The starting design is a nanobody that sits against a largely acidic patch of loops and strands on phosphoribosylpyrophosphate synthetase from Owenweeksia hongkongensis. All structures and binding outcomes here are computed predictions, untested by experiment.

Target sequence: MDNQYGTLSEATNALQKKGYELDFTFKPEAIVCKAINKTYEPEDFHIDEFHRFEGMSNPDDMSVVYAVTTIDGNKGMLIDAYGAYSSLSQKMAQKIRMH

Starting nanobody: QVQLQESGGGLVQPGGSLRLSCTASESISSNGAMGWYRQISGKERELVARIYFGDGSTDYSDSVKGRFTITRDNTKNTVYLQMNSLKRGDTAVYYCNAKWIRGGPIESIWGQGTQVTVSS

Folding the sequences together gives this model.
């Protein structure tokens, strides 16, 4: 499996081709997929792979894309841009850090 | 109504081993997961290990990686937590949790907890 891509767009395109077609967003205690109107607590998903990218104009601006599979078999991407960690609960932060 | 039966806790010396088991009263579908959490006195309940039934993926907390192993017996609705190289810091009440989906919201149930004490 390719675990390193040159850009975030290359990674998201590759992950879509692998079946990670849904778009997840962070909430403090969960992730949400608006397209299917579902909310998943940290126990309700697992991270299959992740890819980190430094910002092009500022290396301290990190982006990470996570390939996520939920307990009910939904697959999608979760993008963590700088600043998202400050809003996460301790349980969510711990879940993300485990991978 | 699903119920969880836990067993295997007890008193053990540092460096010792214990095996916890958790049996669900009904089959948990492939859209499910089971795992172990612990509550160290004075702290919030934290994940120890979890196994996802759809693809067999596992999660472990950093504090137990390499020492604890979660496994599932697909025929007995049971998950096991093999706890090796136990440390005094592993002393806690260990709770089994199961989550699953049957065409509705995610369902969740907790066991009653089993005490693990690591002491010389």
């Amino acid at each position: 499996m390719d675990n390193q891509y040159g850009t975030l767009s290359e990674a998201t395109n590759a992950l879509q081709k692998k079946g990670y077609e849904l778009d997840f967003t962070f909430k403090p205690e969960a992730i949400v997929c608006k397209a299917i109107n579902k909310t998943y607590e940290p126990e309700d998903f697992h991270i299959d792979e992740f890819h980190r990218f430094e910002g092009m104009s500022n290396p301290d601006d990190m982006s990470v894309v996570y390939a996520v599979t939920t307990i009910d078999g939904n697959k999608g991407m979760l993008i963590d841009a700088y600043g998202a960690y400050s809003s996460l609960s301790q349980k969510m932060a711990q879940k993300i850090r485990m991978h | 109504q699903v119920q969880l039966q836990e067993s295997g806790g007890g008193l053990v010396q540092p460096g010792g081993s214990l095996r916890l088991s958790c049996t669900a009263s009904e089959s948990i579908s492939s859209n499910g997961a089971m795992g172990w959490y612990r509550q160290i006195s004075g702290k919030e309940r934290e994940l120890v290990a979890r196994i996802y039934f759809g693809d067999g993926s596992t999660d472990y907390s950093d504090s137990v990686k390499g020492r604890f192993t979660i496994t599932r017996d697909n025929t007995k609705n049971t998950v096991y937590l093999q706890m090796n190289s136990l440390k005094r810091g592993d002393t806690a009440v260990y709770y089994c949790n199961a989550k699953w989906i049957r065409g509705g919201p995610i369902e969740s149930i907790w066991g009653q907890g089993t005490q693990v004490t690591v002491s010389s």

Residues are numbered sequentially along each chain, not by an antibody scheme. CDR1 rests on target Ile71 and Asp72. CDR2 hydrogen-bonds to the backbone of target Glu43 and Phe45 and reaches His46, Lys95 and His99. CDR3 meets target Glu41, Glu43, Asp44 and Ile71, while framework residues touch target Glu43 and Met98. Each variant is compared with the parent sequence, the best design up to that point.

## Variant 1: G32S/S57D/D59A

Binder Gly32 grazes target Ile71, Ser57 lies against target His46, and Asp59 forms a salt bridge with target Lys95 and a hydrogen bond to His99. What does G32S/S57D/D59A do?

Prediction: The trio is predicted to weaken binding greatly, and no reliable pose emerges. Losing the salt bridge is a plausible cause, though the three effects cannot be separated.

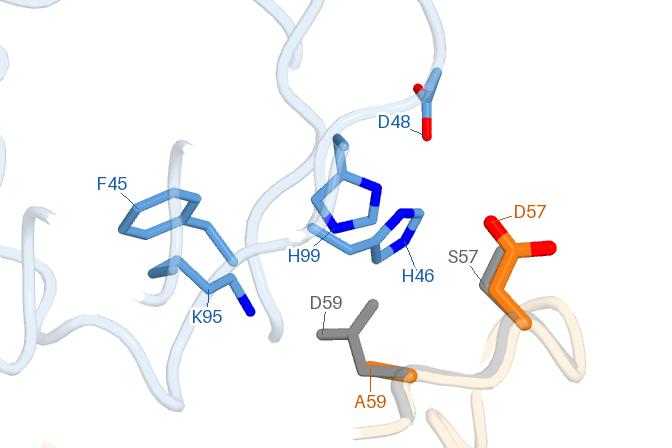
D59A and S57D laid onto the parent pose, with old side chains in gray, new ones in orange, and target residues including His46, Asp48 and Lys95 in blue. In every panel, a dashed line is a polar contact in that particular model; only those that persist from model to model count as bonds in the text.

## Variant 2: I106N

In CDR3, Ile106 nestles against target Tyr40, Asp44 and Ile71. How does I106N fare?

Prediction: Modelled binding weakens sharply, leaving the nanobody's placement uncertain. A polar amide probably makes a poor substitute for hydrocarbon beside the target's tyrosine and isoleucine.

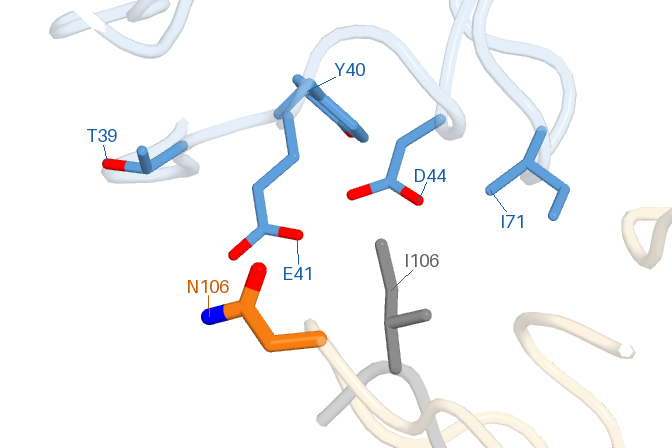
I106N overlaid on the parent pose, near target Tyr40, Asp44 and Ile71.

## Variant 3: K99E

Lys99, also in CDR3, forms salt bridges with target Glu41, Glu43 and Asp44. What happens when K99E reverses its charge?

Prediction: The reversal is predicted to weaken binding severely, with no dependable bound arrangement. Glutamate would face a cluster of carboxylates, likely turning attraction into repulsion.

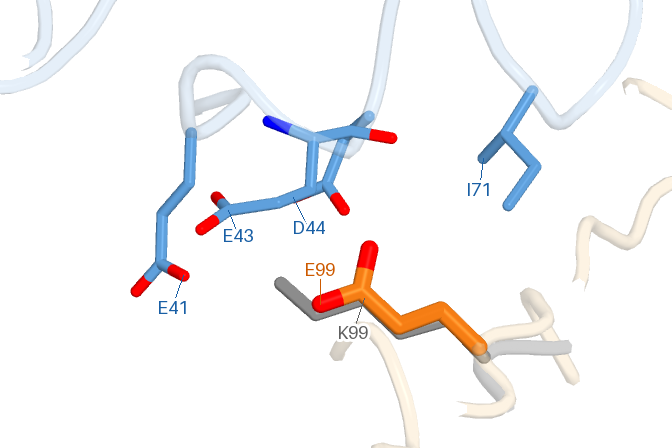
K99E placed on the parent pose, facing target Glu41, Glu43 and Asp44.

## Variant 4: D59N/K99F/I106W

Binder Asp59 pairs with target Lys95, Lys99 with the target's acidic cluster, and Ile106 touches target Tyr40, Asp44 and Ile71. What comes of D59N/K99F/I106W?

Prediction: Far weaker binding is expected, and the complex cannot be placed with confidence. The mutations remove the charges behind both sets of salt bridges, and aromatic bulk apparently does not compensate.

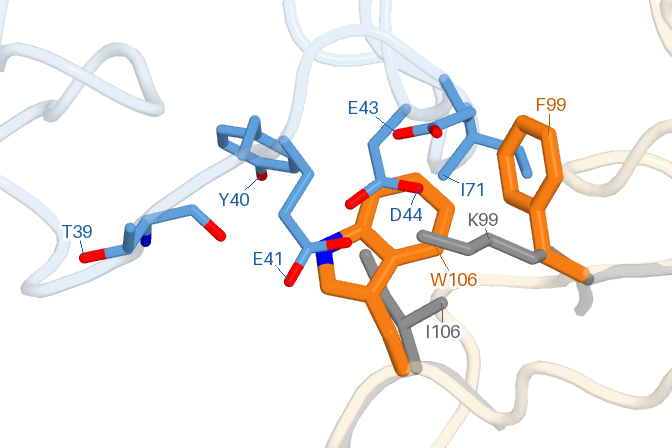
I106W and K99F superimposed on the parent pose, with target Tyr40, Glu41, Glu43, Asp44 and Ile71.

## Variant 5: D59N

In CDR2, Asp59 engages target Lys95 and His99. What does D59N do alone, keeping the shape but dropping the charge?

Prediction: This mutation by itself is predicted to weaken binding greatly, and the pose becomes unreliable. Since asparagine can still form hydrogen bonds, the negative charge opposite target Lys95 seems to be what matters.

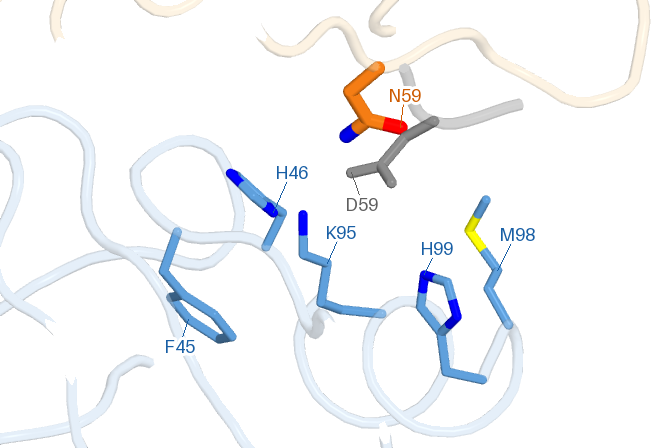
D59N beside target His46, Lys95 and His99.

## Variant 6: A33P/Y52F/S57R

Binder Ala33 touches target Ile71, and Ser57 touches target His46. Binder Tyr52 lies against target Phe45 and His46, hydrogen-bonding to Lys95 and the backbone of Glu43 and Phe45. What is the effect of A33P/Y52F/S57R?

Prediction: Computed binding falls steeply, without a trustworthy pose. Phenylalanine lacks the hydroxyl that tyrosine uses for hydrogen bonds, but proline might also distort CDR1, or arginine crowd the interface.

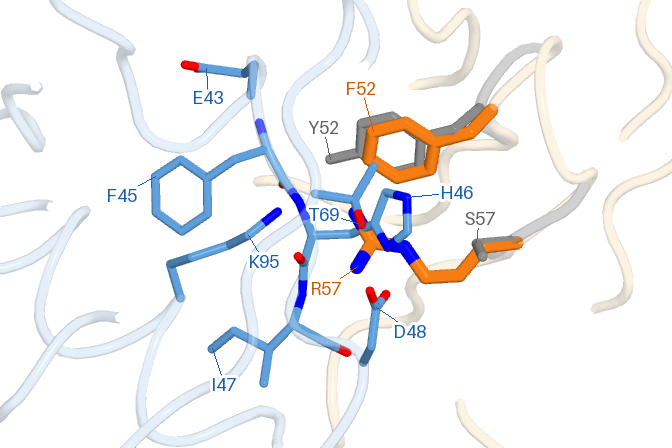
Y52F and S57R laid onto the parent pose, with target Glu43, Phe45, His46 and Lys95.

## Variant 7: N31G

In CDR1, Asn31 leans on target Asp72. What follows when N31G removes its side chain?

Prediction: N31G is predicted to weaken binding a great deal, and no clear pose remains. The lost contact or a floppier loop could contribute, though one modest contact hardly explains so large a drop.

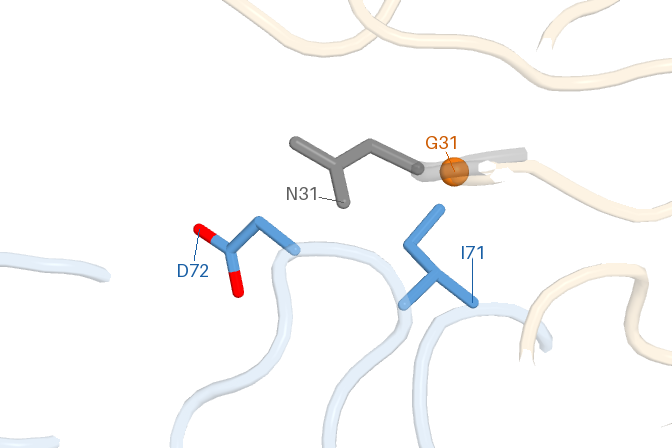
N31G next to target Ile71 and Asp72.

## Variant 8: G32F

Binder Gly32 only skims target Ile71. How does G32F, which adds an aromatic ring, compare?

Prediction: Binding is expected to be much weaker, with the docking unresolved. Although target Ile71 offers a nonpolar partner, this spot in CDR1 may have no room for a ring.

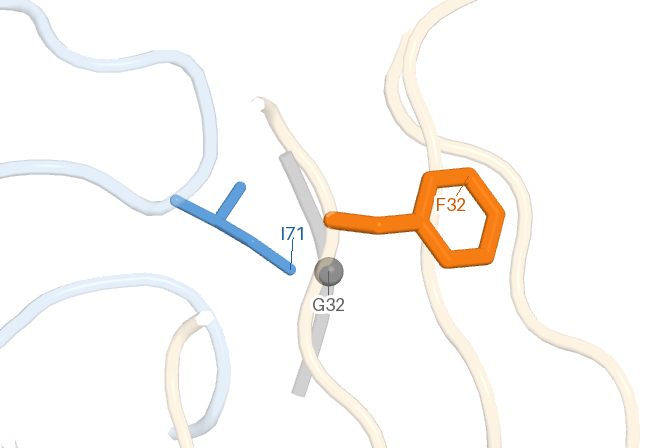
G32F alongside target Ile71.

## Variant 9: N31Q/G32A/D55N

Binder Asn31 contacts target Asp72, and Gly32 grazes target Ile71. In CDR2, Asp55 hydrogen-bonds to target His46 and lies near the similarly charged target Asp48. What does N31Q/G32A/D55N bring?

Prediction: The combination is predicted to strengthen binding and becomes the parent sequence. Gln31 and Ala32 keep their predecessors' contacts, while Asn55 lightly touches target Asp48 and Thr69. Binder Asp59 gains a hydrogen bond to target His46, whereas binder Tyr37 and Ile106 lose contact with target Glu43 and Tyr40, respectively. Relief of charge repulsion is a likely contributor, but this variant does not isolate it.

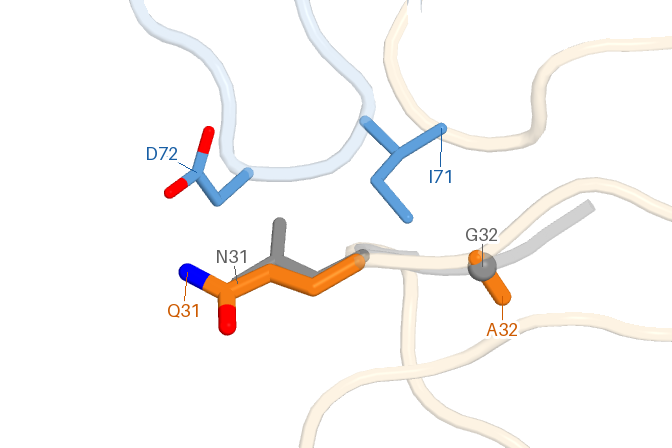
N31Q and G32A with target Ile71 and Asp72.

## Variant 10: A32F/S57I/D59L

Binder Ala32 brushes target Ile71, Ser57 rests on target His46, and Asp59 bonds with target His46 and Lys95. How does the more hydrophobic A32F/S57I/D59L perform?

Prediction: It is predicted to weaken binding drastically and yields no credible pose. Both phenylalanine at binder position 32 and loss of charge at 59 are damaging alone in earlier variants, so either could suffice.

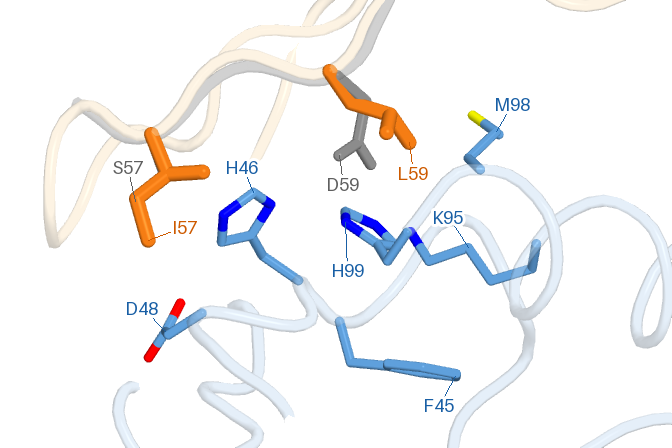
D59L and S57I overlaid on the parent pose, near target His46, Lys95 and His99.

## Variant 11: R50I/S57Y/I101R

In CDR2, Arg50 hydrogen-bonds to the backbone of target Glu43, and Ser57 meets target His46. In CDR3, Ile101 covers target Ile71 and Asp72. Where does R50I/S57Y/I101R lead?

Prediction: Modelled binding is far weaker, and the bound geometry is uncertain. Isoleucine cannot replace arginine's side-chain hydrogen bond, and the two larger residues may not fit, but no single cause is established.

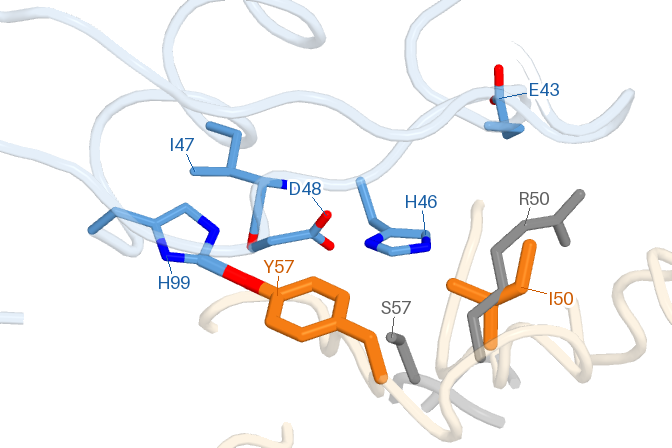
S57Y and R50I among target Glu43, His46 and Asp48.

## Variant 12: A32L/Y52H/I101M

Binder Ala32 and Ile101 both border target Ile71, with Ile101 also touching target Asp72. Binder Tyr52 contacts target Phe45, His46 and Ile71, hydrogen-bonding to the Phe45 backbone and Lys95. What about A32L/Y52H/I101M?

Prediction: Together they are predicted to weaken binding greatly, giving no settled pose. Histidine may be too short to reach tyrosine's partners, and leucine too large for position 32, though their shares are unknown.

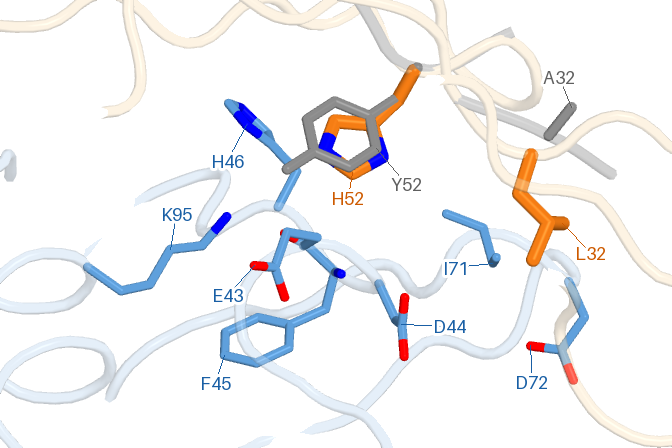
Y52H and A32L placed on the parent pose, with target Phe45, His46, Ile71 and Lys95.

## Variant 13: S57G

Binder Ser57 sits against target His46. What does trimming it with S57G do?

Prediction: Computed binding strengthens, and S57G joins the parent sequence. Gly57 has only faint contact with target His46, but its neighbors adjust. Binder Tyr52 leaves target Ile71 for Glu43, regaining a hydrogen bond to its backbone, and binder Asn55 now hydrogen-bonds to target Asp48. Glycine's small size or flexibility may let CDR2 settle better.

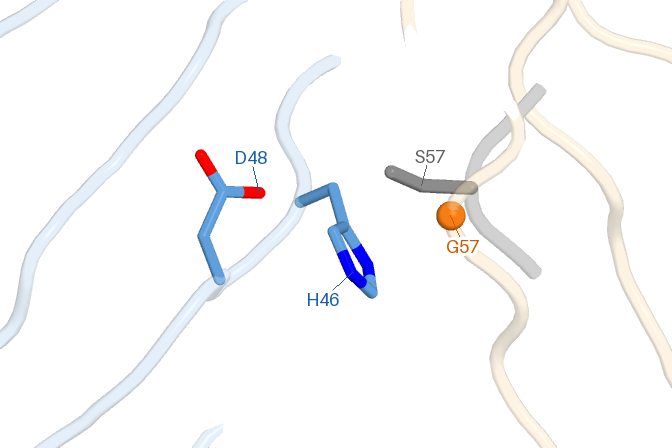
S57G near target His46 and Asp48.

## Variant 14: N55D

Binder Asn55 hydrogen-bonds to target Asp48. What happens when N55D restores the starting aspartate?

Prediction: The reversion is predicted to weaken binding, so asparagine stays. The hydrogen bond gives way to two negative charges close together. This single change supports the idea that D55N contributes to the gain in variant 9.

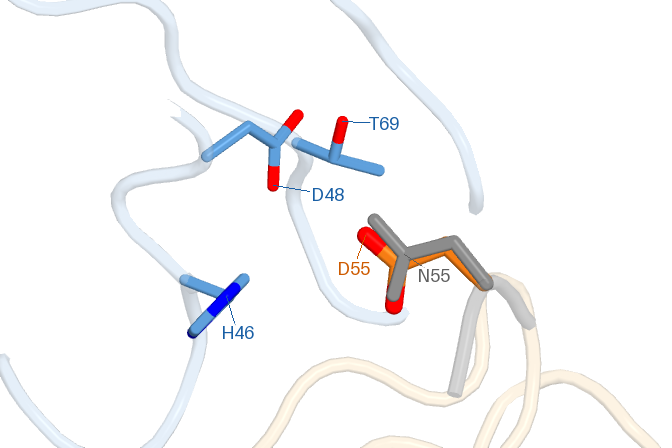
N55D with target His46, Asp48 and Thr69.

## Variant 15: G54V

Gly54 in CDR2 makes no consistent contact with the target. How does G54V turn out?

Prediction: Valine is predicted to strengthen binding and is carried forward. It rests against target Gly73, while binder Ile106 loses contact with target Ile71. A target glycine leaves its backbone accessible, and covering it with a compact nonpolar group probably extends the interface.

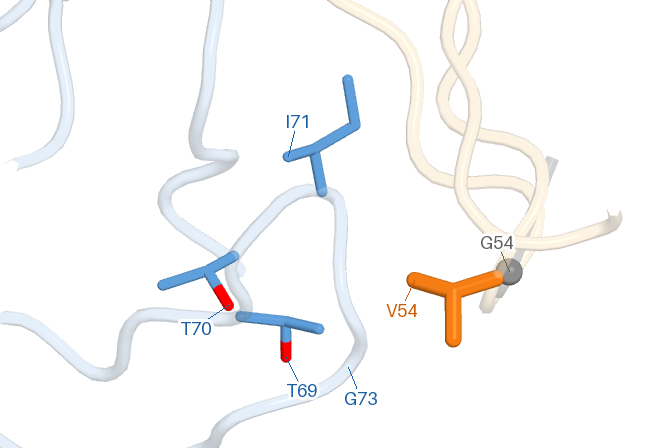
G54V beside target Thr69, Thr70, Ile71 and Gly73.

## Variant 16: I106V

Binder Ile106 now rests only on target Asp44. What does shortening it with I106V do?

Prediction: Expected binding is essentially unchanged, and the parent sequence keeps isoleucine. Val106 just reaches target Asp44. Set beside I106N, this suggests that nonpolar character matters more than exact length, although the two variants have different parents.

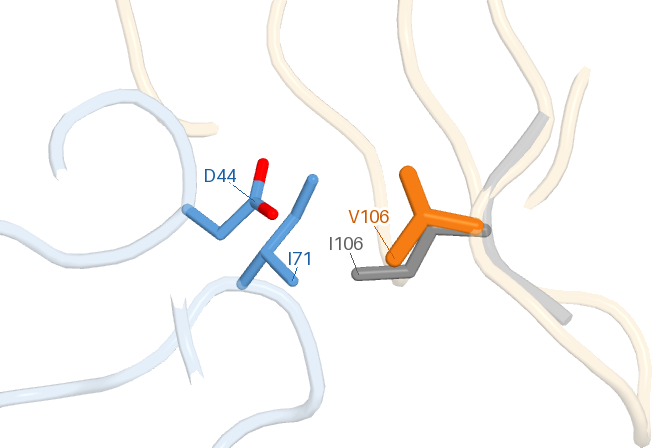
I106V next to target Asp44 and Ile71.

## Variant 17: R50K/N55T/I106F

Binder Arg50 lies along target Glu43 and bonds to its backbone. Binder Asn55 hydrogen-bonds to target Asp48 and touches Thr69, while Ile106 meets target Asp44. What results from R50K/N55T/I106F?

Prediction: The set is predicted to weaken binding greatly and is not kept. Phe106 reaches target Tyr40, Asp44 and Ile71, and Lys50 preserves the backbone hydrogen bond. However, binder residues 50 and 99 no longer nestle against target Glu43, and Thr55 touches target Thr69 without bonding to Asp48. These losses may outweigh the ring's added contacts, though no mutation is isolated.

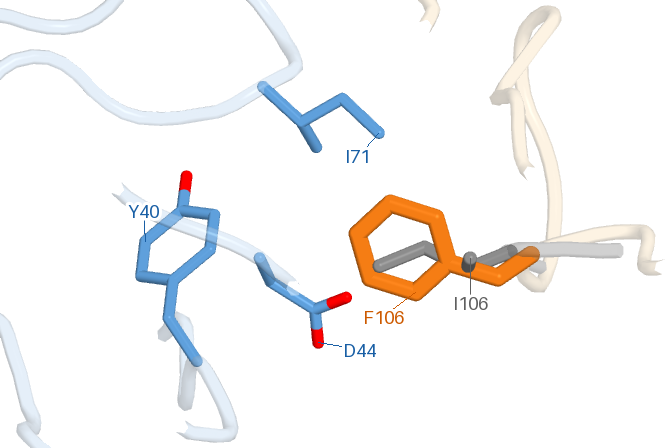
I106F with target Tyr40, Asp44 and Ile71.

## Which design comes out best?

The best is variant 15, which carries N31Q/G32A/G54V/D55N/S57G. Its interface is modelled with confidence, and its predicted binding is far stronger than that of the starting design.

Final nanobody: QVQLQESGGGLVQPGGSLRLSCTASESISSQAAMGWYRQISGKERELVARIYFVNGGTDYSDSVKGRFTITRDNTKNTVYLQMNSLKRGDTAVYYCNAKWIRGGPIESIWGQGTQVTVSS

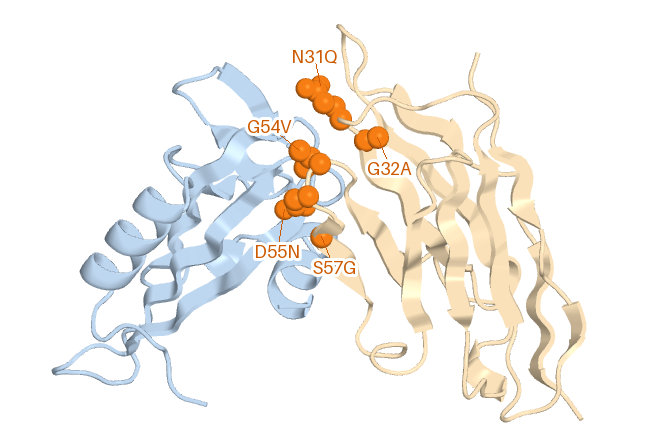
The whole final complex, with the target in pale blue, the binder in pale orange and side chains that differ from the start as orange spheres.

## What does this target want from a binder?

The predictions favor matched charges: a positive Lys99 on the binder facing target Glu41, Glu43 and Asp44, a negative Asp59 facing target Lys95, and a neutral hydrogen-bond donor, Asn55, beside target Asp48. They also favor keeping binder Arg50 and Tyr52, which hydrogen-bond to the target backbone, although these are only ever changed alongside other positions.

Around this polar core, the preferred binder side chains are modest in size: valine at 54 over target Gly73, glycine at 57, an amide at 31, a small residue at 32, and isoleucine or valine at 106. Binder Ala33 and Ile101 add contact with target Ile71 and Asp72, respectively, but are not tested singly.

The changes to avoid on the binder, as predicted, are negative charge at 55 or 99, loss of charge at 59, glycine at 31, a bulky ring at 32 and a polar amide at 106.